User: The target is a DUF7683 domain-containing protein from an Alphaproteobacteria bacterium: MVEIERYIAVFNRDGFGDEFLVQELPLPDIPLLELQKLFSIAGDNPMYDCYPITIANVSFFKKWVDQEFNFERYEYFLECSAKS

The starting nanobody, numbered sequentially like the target, is: QVQLVESGGGLVQPGGSLRLSCAASGSIRRLRTAGWYRQAPGEQRESVASMSPGGNEIYADSVKGRFTISRDNAKNTVALQMNSLKPEDTAVYYCHAKVKVGPYISDYWGQGTQVTVSS

In silico complex, binder last:
């Protein structure tokens, strides 16, 4: 079991600069079950991969971050990193 | 799995140029830091050039002004333009990347490409 921190990774879309990570938006500890439900992920999956944040699910994340989302310019992913 | 594949090495005369390329293949991964190292016979592997998030570039003093690191975002590749090559640049050049895999950032290395600068 790995202790992790979750965040929103922000990338430029194709045609808007390089595809390197632009910034990371920290998230609080969101219950894993809520994330699994949102993304239709099985209960035994700890969600260590990246998951796209889109128009269809962004309203969930607006509860946790005070950030304007611009899907015309950026792509957003739910990601995590192991705590050091 | 992430694989790094180098190309562009070879034999060149002093004062010549080469362009090395490194492509990530096998899976979609997010590069955090990517760059080039080199190792001459009997020497330790040394950093030549690197690029990190935000486009920060770092060069070894011995190559500043002669080498340029660049990125092709559409192809997820990193290149090293080597100009004004000298015999002391002779080495095996390795692509290196720090890549996020799940919750971890891991180091990946290419197999190396030989650069030989000789008359």
């Amino acid at each position: 079991m790995v202790e992790i921190e979750r965040y929103i990774a922000v990338f430029n879309r194709d045609g808007f600069g390089d595809e390197f990570l632009v910034q990371e938006l920290p998230l609080p500890d969101i219950p894993l079950l809520e994330l699994q439900k949102l993304f239709s992920i099985a209960g035994d999956n700890p969600m260590y991969d990246c998951y796209p944040i889109t128009i269809a699910n962004v309203s969930f994340f607006k509860k946790w971050v005070d950030q304007e989302f611009n899907f015309e310019r950026y792509e957003y992913f739910l990601e995590c990193s192991a705590k050091s | 799995q992430v694989q790094l594949v180098e190309s562009g090495g070879g034999l060149v005369q002093p004062g010549g140029s080469l362009r090395l390329s490194c492509a990530a293949s096998g899976s979609i991964r997010r590069l955090r830091t990517a760059g080039w190292y080199r190792q001459a016979p009997g020497e330790q592997r040394e950093s030549v050039a690197s690029m990190s998030p935000g486009g920060n570039e770092i060069y070894a003093d011995s190559v500043k002004g002669r080498f340029t690191i660049s990125r092709d975002n559409a192809k997820n590749t990193v290149a090293l333009q080597m100009n004004s090559l000298k015999p002391e640049d002779t080495a095996v050049y390795y692509c290196h990347a720090k890549v996020k895999v799940g919750p971890y950032i891991s180091d990946y290395w290419g197999q190396g490409t030989q650069v030989t600068v000789s008359s």

Reply: The structures and binding effects that follow may be plausible, but all are computed rather than measured.

User: In what direction, if any, would P103F in CDR3 move binding?

Reply: Sharply downward, by prediction. The binder's Pro103 rests against target Tyr48, Ser81 and Ala82, sharing a backbone hydrogen bond with Ala82. With phenylalanine, no reliable binding pose emerges, so the contacts cannot show why. The starting sequence remains the working design.

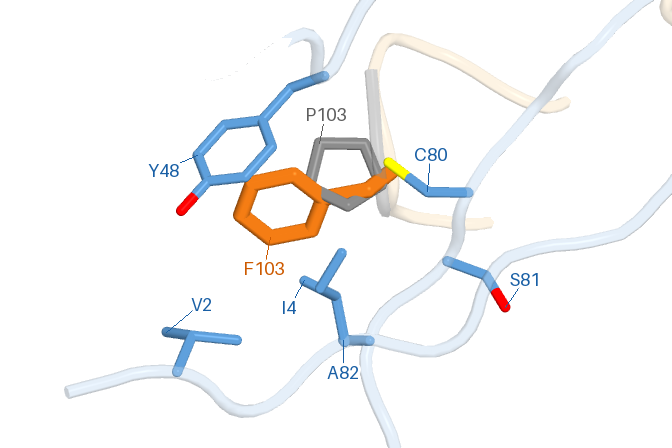
P103F near target Tyr48, Ser81 and Ala82, with the old side chain gray, the new one orange and target residues blue. Each close-up shows one of several predicted models, with close polar atoms joined by dashes; the text follows the consensus of the predictions, so the two can differ.

User: Comment on whether K100Q, also in CDR3, favours or disfavours binding.

Reply: It strongly disfavours predicted binding. Lys100 lies against target Glu79 and hydrogen-bonds to the backbone of target Cys80, while the glutamine variant cannot be placed with confidence. A positive charge probably matters beside that glutamate.

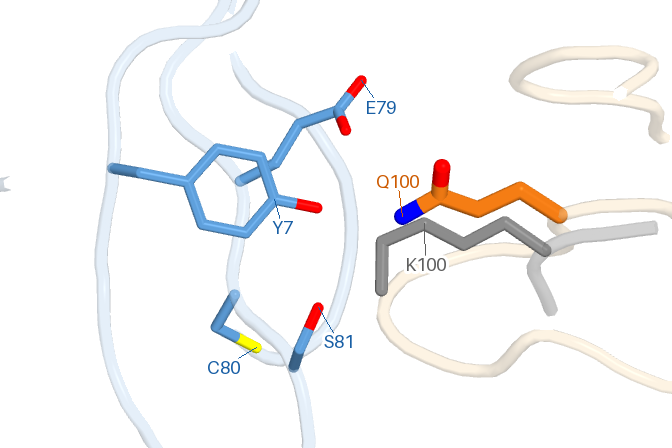
K100Q overlaid on the earlier pose, near target Glu79 and Cys80.

User: Does A34I in CDR1 strengthen the binder's hold?

Reply: Yes, greatly, in the prediction, and this variant becomes the working design. Neither residue touches the target steadily, but other CDR1 contacts appear: Ile28 meets target Glu19, Arg29 hydrogen-bonds to the backbone of target Asn12, and Arg32 forms a salt bridge with target Glu24. The larger hydrophobic side chain may brace the loop.

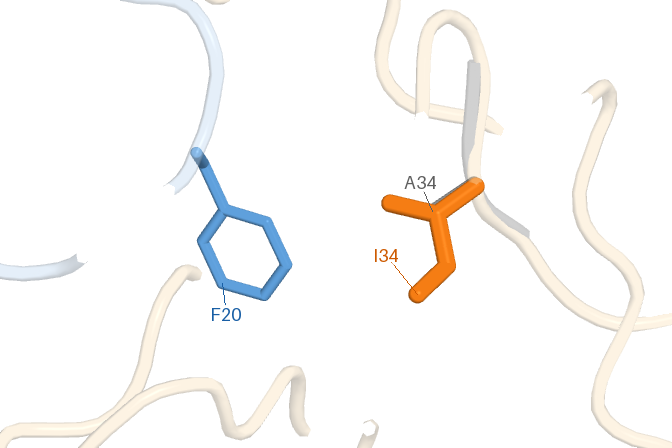
A34I near target Phe20, with the old binder overlaid on the new pose.

User: Which way, if any, would G54A in CDR2 move binding?

Reply: Predicted binding stays about level. Gly54 shares a backbone hydrogen bond with target Val22, whereas alanine makes no lasting contact, suggesting that this bond contributes little. The working design keeps glycine.

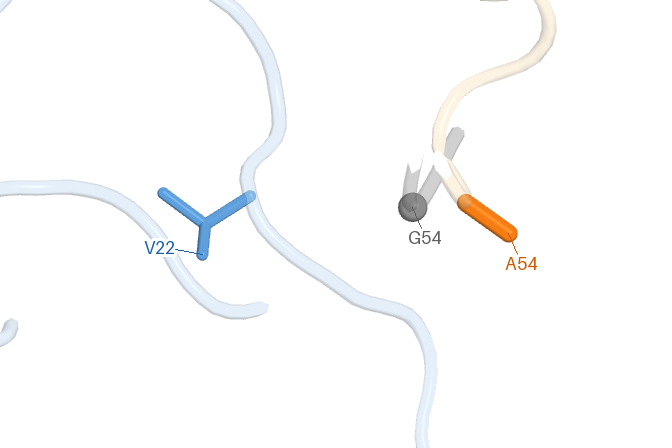
G54A beside target Val22.

User: Does R30G in CDR1 favour or disfavour binding?

Reply: It is predicted to disfavour binding heavily. Arg30 only grazes target Glu79, and glycine has no steady partner. Although Lys100 gains contact with target Tyr7, two hydrogen bonds to the target's backbone disappear, from Arg29 to Asn12 and from framework Asn76 to Glu19. The cost may therefore be largely indirect.

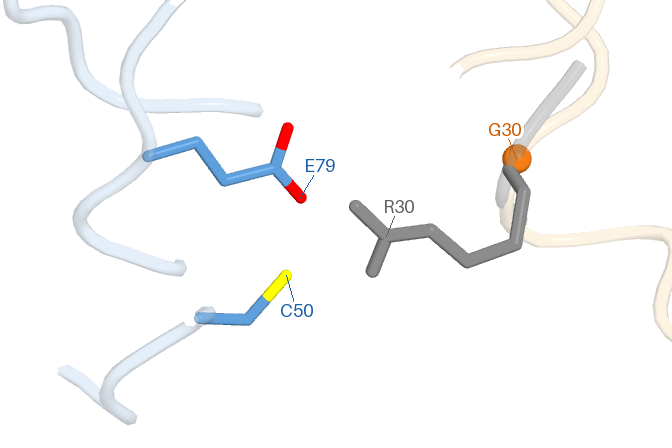
R30G near target Cys50 and Glu79.

User: Does I28V in CDR1 strengthen binding?

Reply: Yes, modelled binding improves, and the swap joins the working design. Both residues sit against target Glu19 and Phe20. Valine keeps the branched hydrophobic shape with one carbon fewer and may fit more comfortably, though the unchanged contacts do not explain the gain.

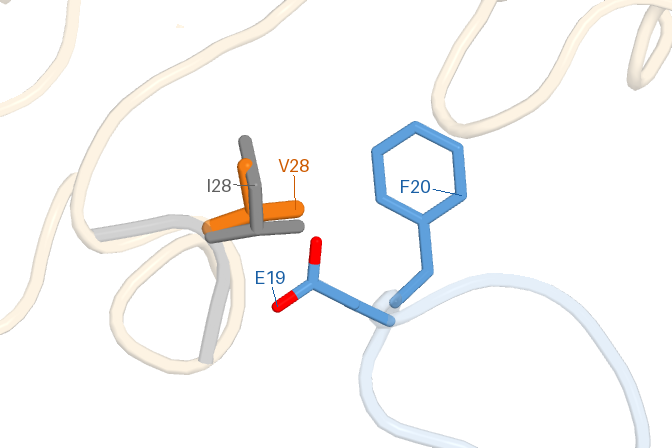
I28V beside target Glu19 and Phe20.

User: In what direction would L31Y in CDR1 take binding?

Reply: Downward, according to the prediction. Tyrosine touches target Phe20 as leucine does, but Arg29 loses its hydrogen bond to target Asn12, and Asn76 its bonds to target Glu19. Accommodating the bulkier ring may displace those binder residues.

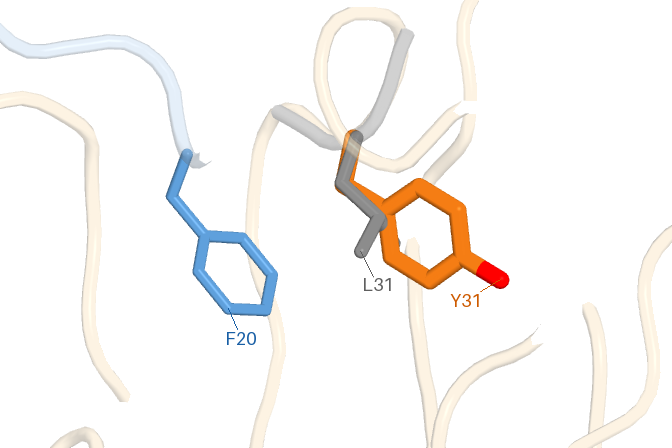
L31Y beside target Phe20.

User: Comment on whether R29Q in CDR1 helps or hinders binding.

Reply: It severely hinders predicted binding. Arg29 lies on target Phe11, bonds to the backbone of Asn12 and forms a salt bridge with Glu75. The shorter, neutral glutamine instead hydrogen-bonds to target Asp49, and the pose shifts. Pro53 gains a backbone bond to target Leu21, but Val28 and Leu31 both leave target Phe20. Arginine appears to anchor the loop.

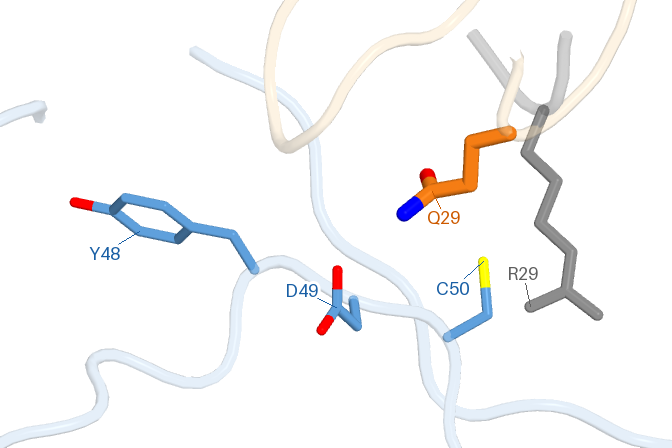
R29Q near target Tyr48, Asp49 and Cys50, with the old binder overlaid on the new pose.

User: Does R30N tighten the hold on the target?

Reply: No, binding is expected to weaken. Neither residue has a steady target contact here. Asn76 gains contact with target Phe20, but as with glycine, Arg29 loses its bond to target Asn12. Arg30 may help position its neighbour.

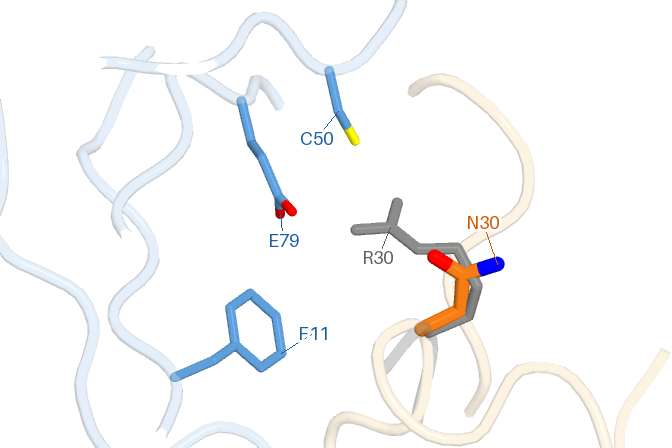
R30N near target Phe11, Cys50 and Glu79.

User: Where, if anywhere, would P53A in CDR2 move binding?

Reply: Computed binding stays roughly put. Alanine preserves proline's contact with target Leu21, so the ring seems dispensable. Ile34 now reaches target Phe20 and Gly54 bonds to target Val22, without evident benefit. The working design is unchanged.

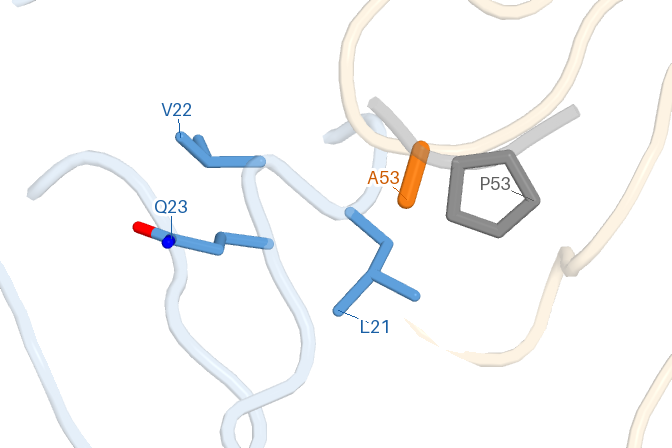
P53A beside target Leu21, Val22 and Gln23.

User: Is R32N in CDR1 favourable or unfavourable for binding?

Reply: Very unfavourable, by prediction. Arg32 leans on target Leu21 and forms salt bridges with Glu24 and Glu79. Asparagine manages only a hydrogen bond to target Glu24, probably because it lacks the reach and charge to engage both acids.

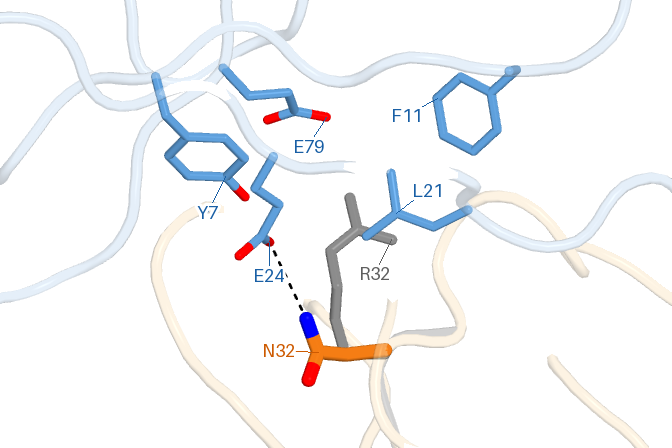
R32N near target Leu21, Glu24 and Glu79.

User: Does L31M/P53A/P103I, spanning all three CDRs, strengthen binding?

Reply: Yes, predicted binding strengthens, and all three swaps enter the working design. Met31 keeps leucine's contact with target Phe20, while Ala53 touches target Gln23 as well as Leu21. Ile103 retains proline's contacts and backbone bond and adds target Cys80. As with P53A alone, Ile34 meets target Phe20 and Gly54 bonds to target Val22. That swap changes little by itself, but this variant cannot divide the credit.

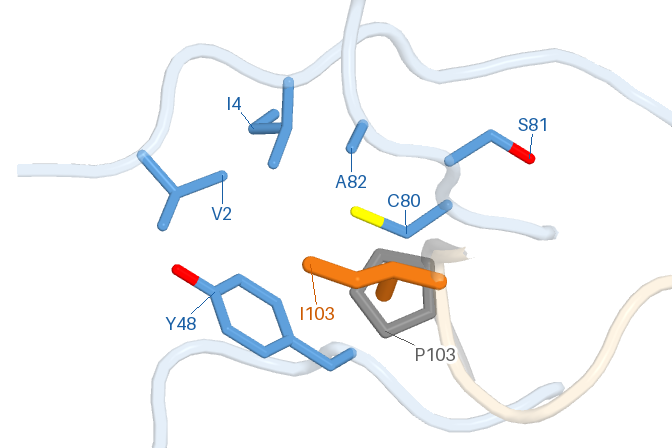
P103I near target Tyr48, Cys80, Ser81 and Ala82.

User: In what direction would R32Y move binding?

Reply: Downward, in the model. Tyrosine keeps the contact with target Leu21 and both touches and hydrogen-bonds to target Tyr7, but gives up the salt bridges to Glu24 and Glu79. Met31 also leaves target Phe20. A new salt bridge from Lys100 to target Glu79 apparently cannot compensate.

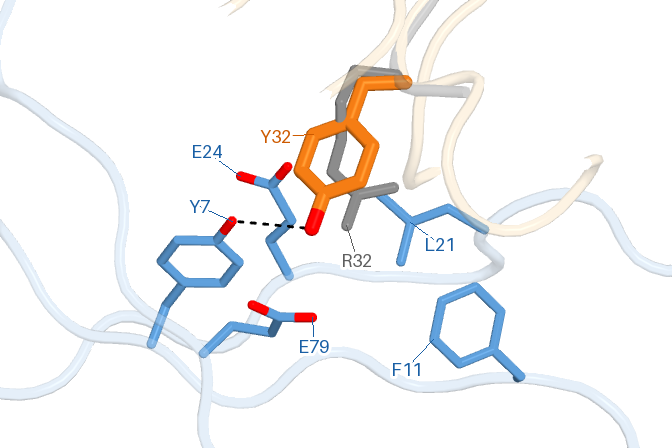
R32Y near target Tyr7, Leu21, Glu24 and Glu79.

User: Comment on whether R32K/I34L/Y104D, in CDR1 and CDR3, favours binding.

Reply: It strongly disfavours modelled binding. Lys32 keeps the salt bridge to target Glu24 and bonds to Tyr7, but loses Leu21 and Glu79. Leu34 lacks isoleucine's contact with target Phe20, and Asp104 only brushes target Ala82, where tyrosine rests. Other CDR1 and CDR2 contacts rearrange too. An added acid may suit this acidic surface poorly, but no single swap can be blamed.

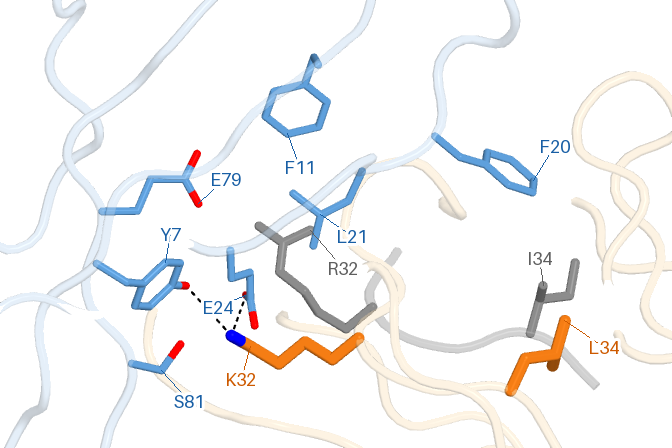
R32K/I34L near target Tyr7, Phe20, Glu24 and Glu79.

User: Does R30H strengthen the binder's grip?

Reply: No, predicted binding gets much weaker. In this working design Arg30 forms a salt bridge with target Glu79, whereas the shorter, mostly neutral histidine just skims target Cys50. Ile34 leaves target Phe20, and Arg29 again loses its bond to target Asn12, consistent with Arg30 supporting the loop.

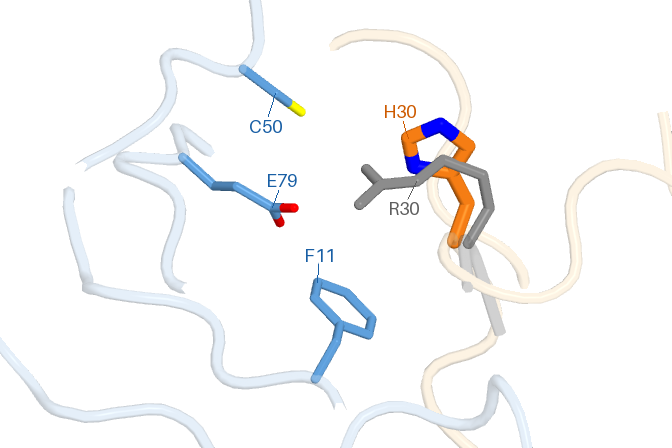
R30H near target Phe11, Cys50 and Glu79.

User: Which way would K100D move binding?

Reply: Steeply downward, by prediction. Lysine engages target Glu79 and the Cys80 backbone, while aspartate, like glutamine, yields no trustworthy pose. Both remove reach and positive charge, and aspartate may also repel the glutamate.

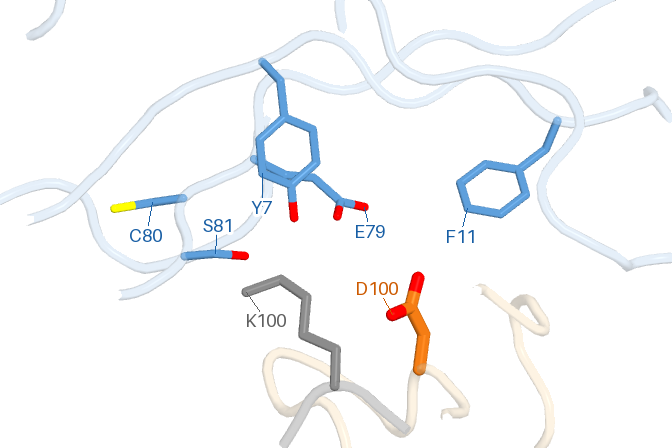
K100D overlaid on the earlier pose, near target Glu79 and Cys80.

User: Does I103P favour or disfavour binding?

Reply: It greatly disfavours computed binding. Proline still meets target Tyr48, Ser81 and Ala82 and keeps the backbone bond, but loses Cys80. Ala53 also leaves target Gln23, while Tyr104 gains target Val2. This reversal isolates Ile103 as a contributor, plausibly because it covers the target's strand more fully.

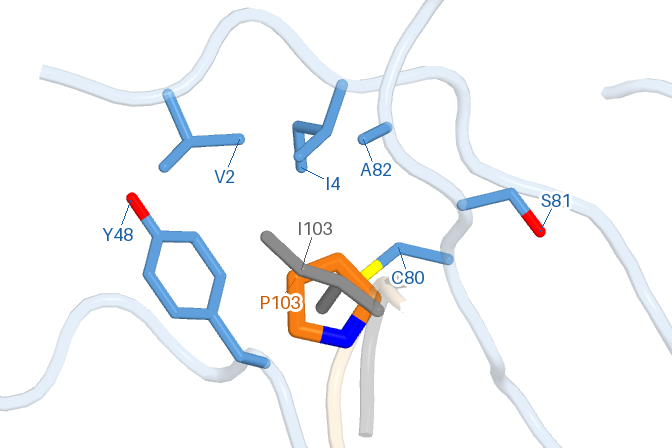
I103P near target Tyr48, Cys80, Ser81 and Ala82.

User: Does I34S strengthen binding?

Reply: No, binding is predicted to become far weaker. The small, polar serine loses isoleucine's contact with target Phe20. Arg29's bond to target Asn12 and framework Arg71's salt bridge to target Asp18 also vanish. Together with the alanine comparison, this suggests that isoleucine's bulk organises the surrounding interface.

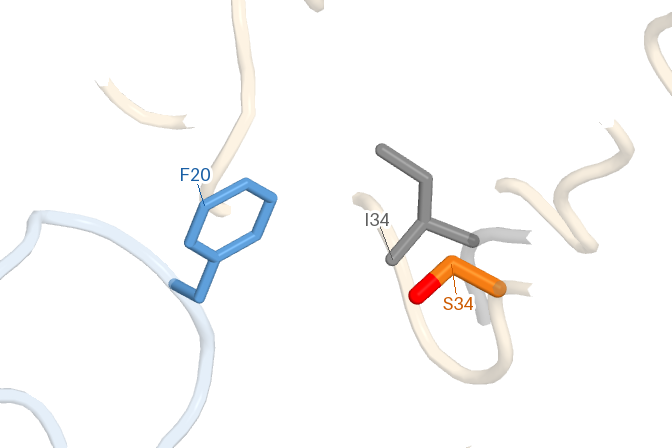
I34S near target Phe20.

User: In what direction would G54Q/I103F/Y104M, in CDR2 and CDR3, move binding?

Reply: Far downward, in the prediction. Gln54 trades glycine's backbone bond with target Val22 for glancing contact with Gln23 and Glu24, and Met104 scarcely reaches tyrosine's partner, target Ala82. Ile34 and Ala53 lose target Phe20 and Gln23, respectively. Phe103 keeps isoleucine's contacts and adds target Val2, so the ring can fit here. Which swap causes the drop is unresolved.

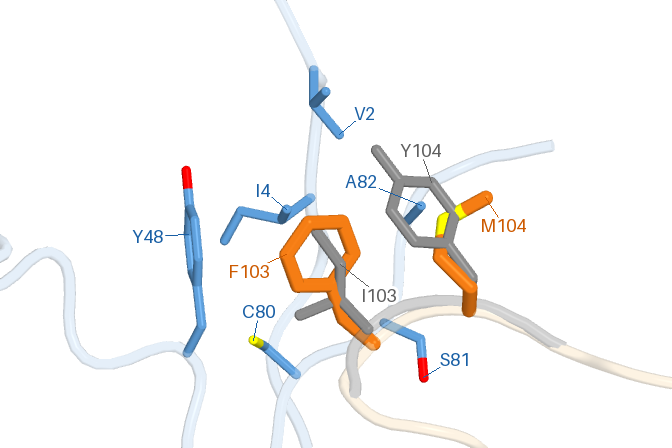
I103F/Y104M near target Val2, Tyr48 and Ala82.

User: Which design comes out best overall?

Reply: The working design carrying I28V/L31M/A34I/P53A/P103I, which has a confidently modelled interface and is predicted to bind far better than the start: QVQLVESGGGLVQPGGSLRLSCAASGSVRRMRTIGWYRQAPGEQRESVASMSAGGNEIYADSVKGRFTISRDNAKNTVALQMNSLKPEDTAVYYCHAKVKVGIYISDYWGQGTQVTVSS

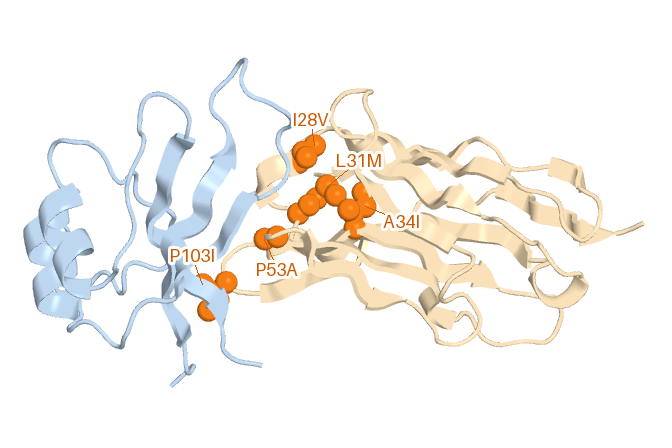
The whole final complex, with the target pale blue, the binder pale orange and side chains that differ from the start as orange spheres.

User: What does this target want from a binder?

Reply: The predictions favour long, positive side chains facing its acids: Arg29 at target Glu75, Arg32 between target Glu24 and Glu79, and Arg30 and Lys100 beside target Glu79.

They also favour moderately sized hydrophobic residues around target Phe20, here the binder's Val28, Met31 and especially Ile34, joined by framework Val78. Framework Arg71 and Asn76 add polar contacts to target Asp18 and Glu19. In CDR3, isoleucine is preferred at 103, against target Tyr48 and the strand from Cys80 to Ala82, with the binder's Tyr104 alongside. CDR2 positions 53 and 54 each tolerate alanine.

The predictions argue against removing the positive charges, putting tyrosine at binder position 31, shrinking 34 or returning proline to 103. They also counsel care with CDR1 residues that hardly touch the target, since these may position the ones that do.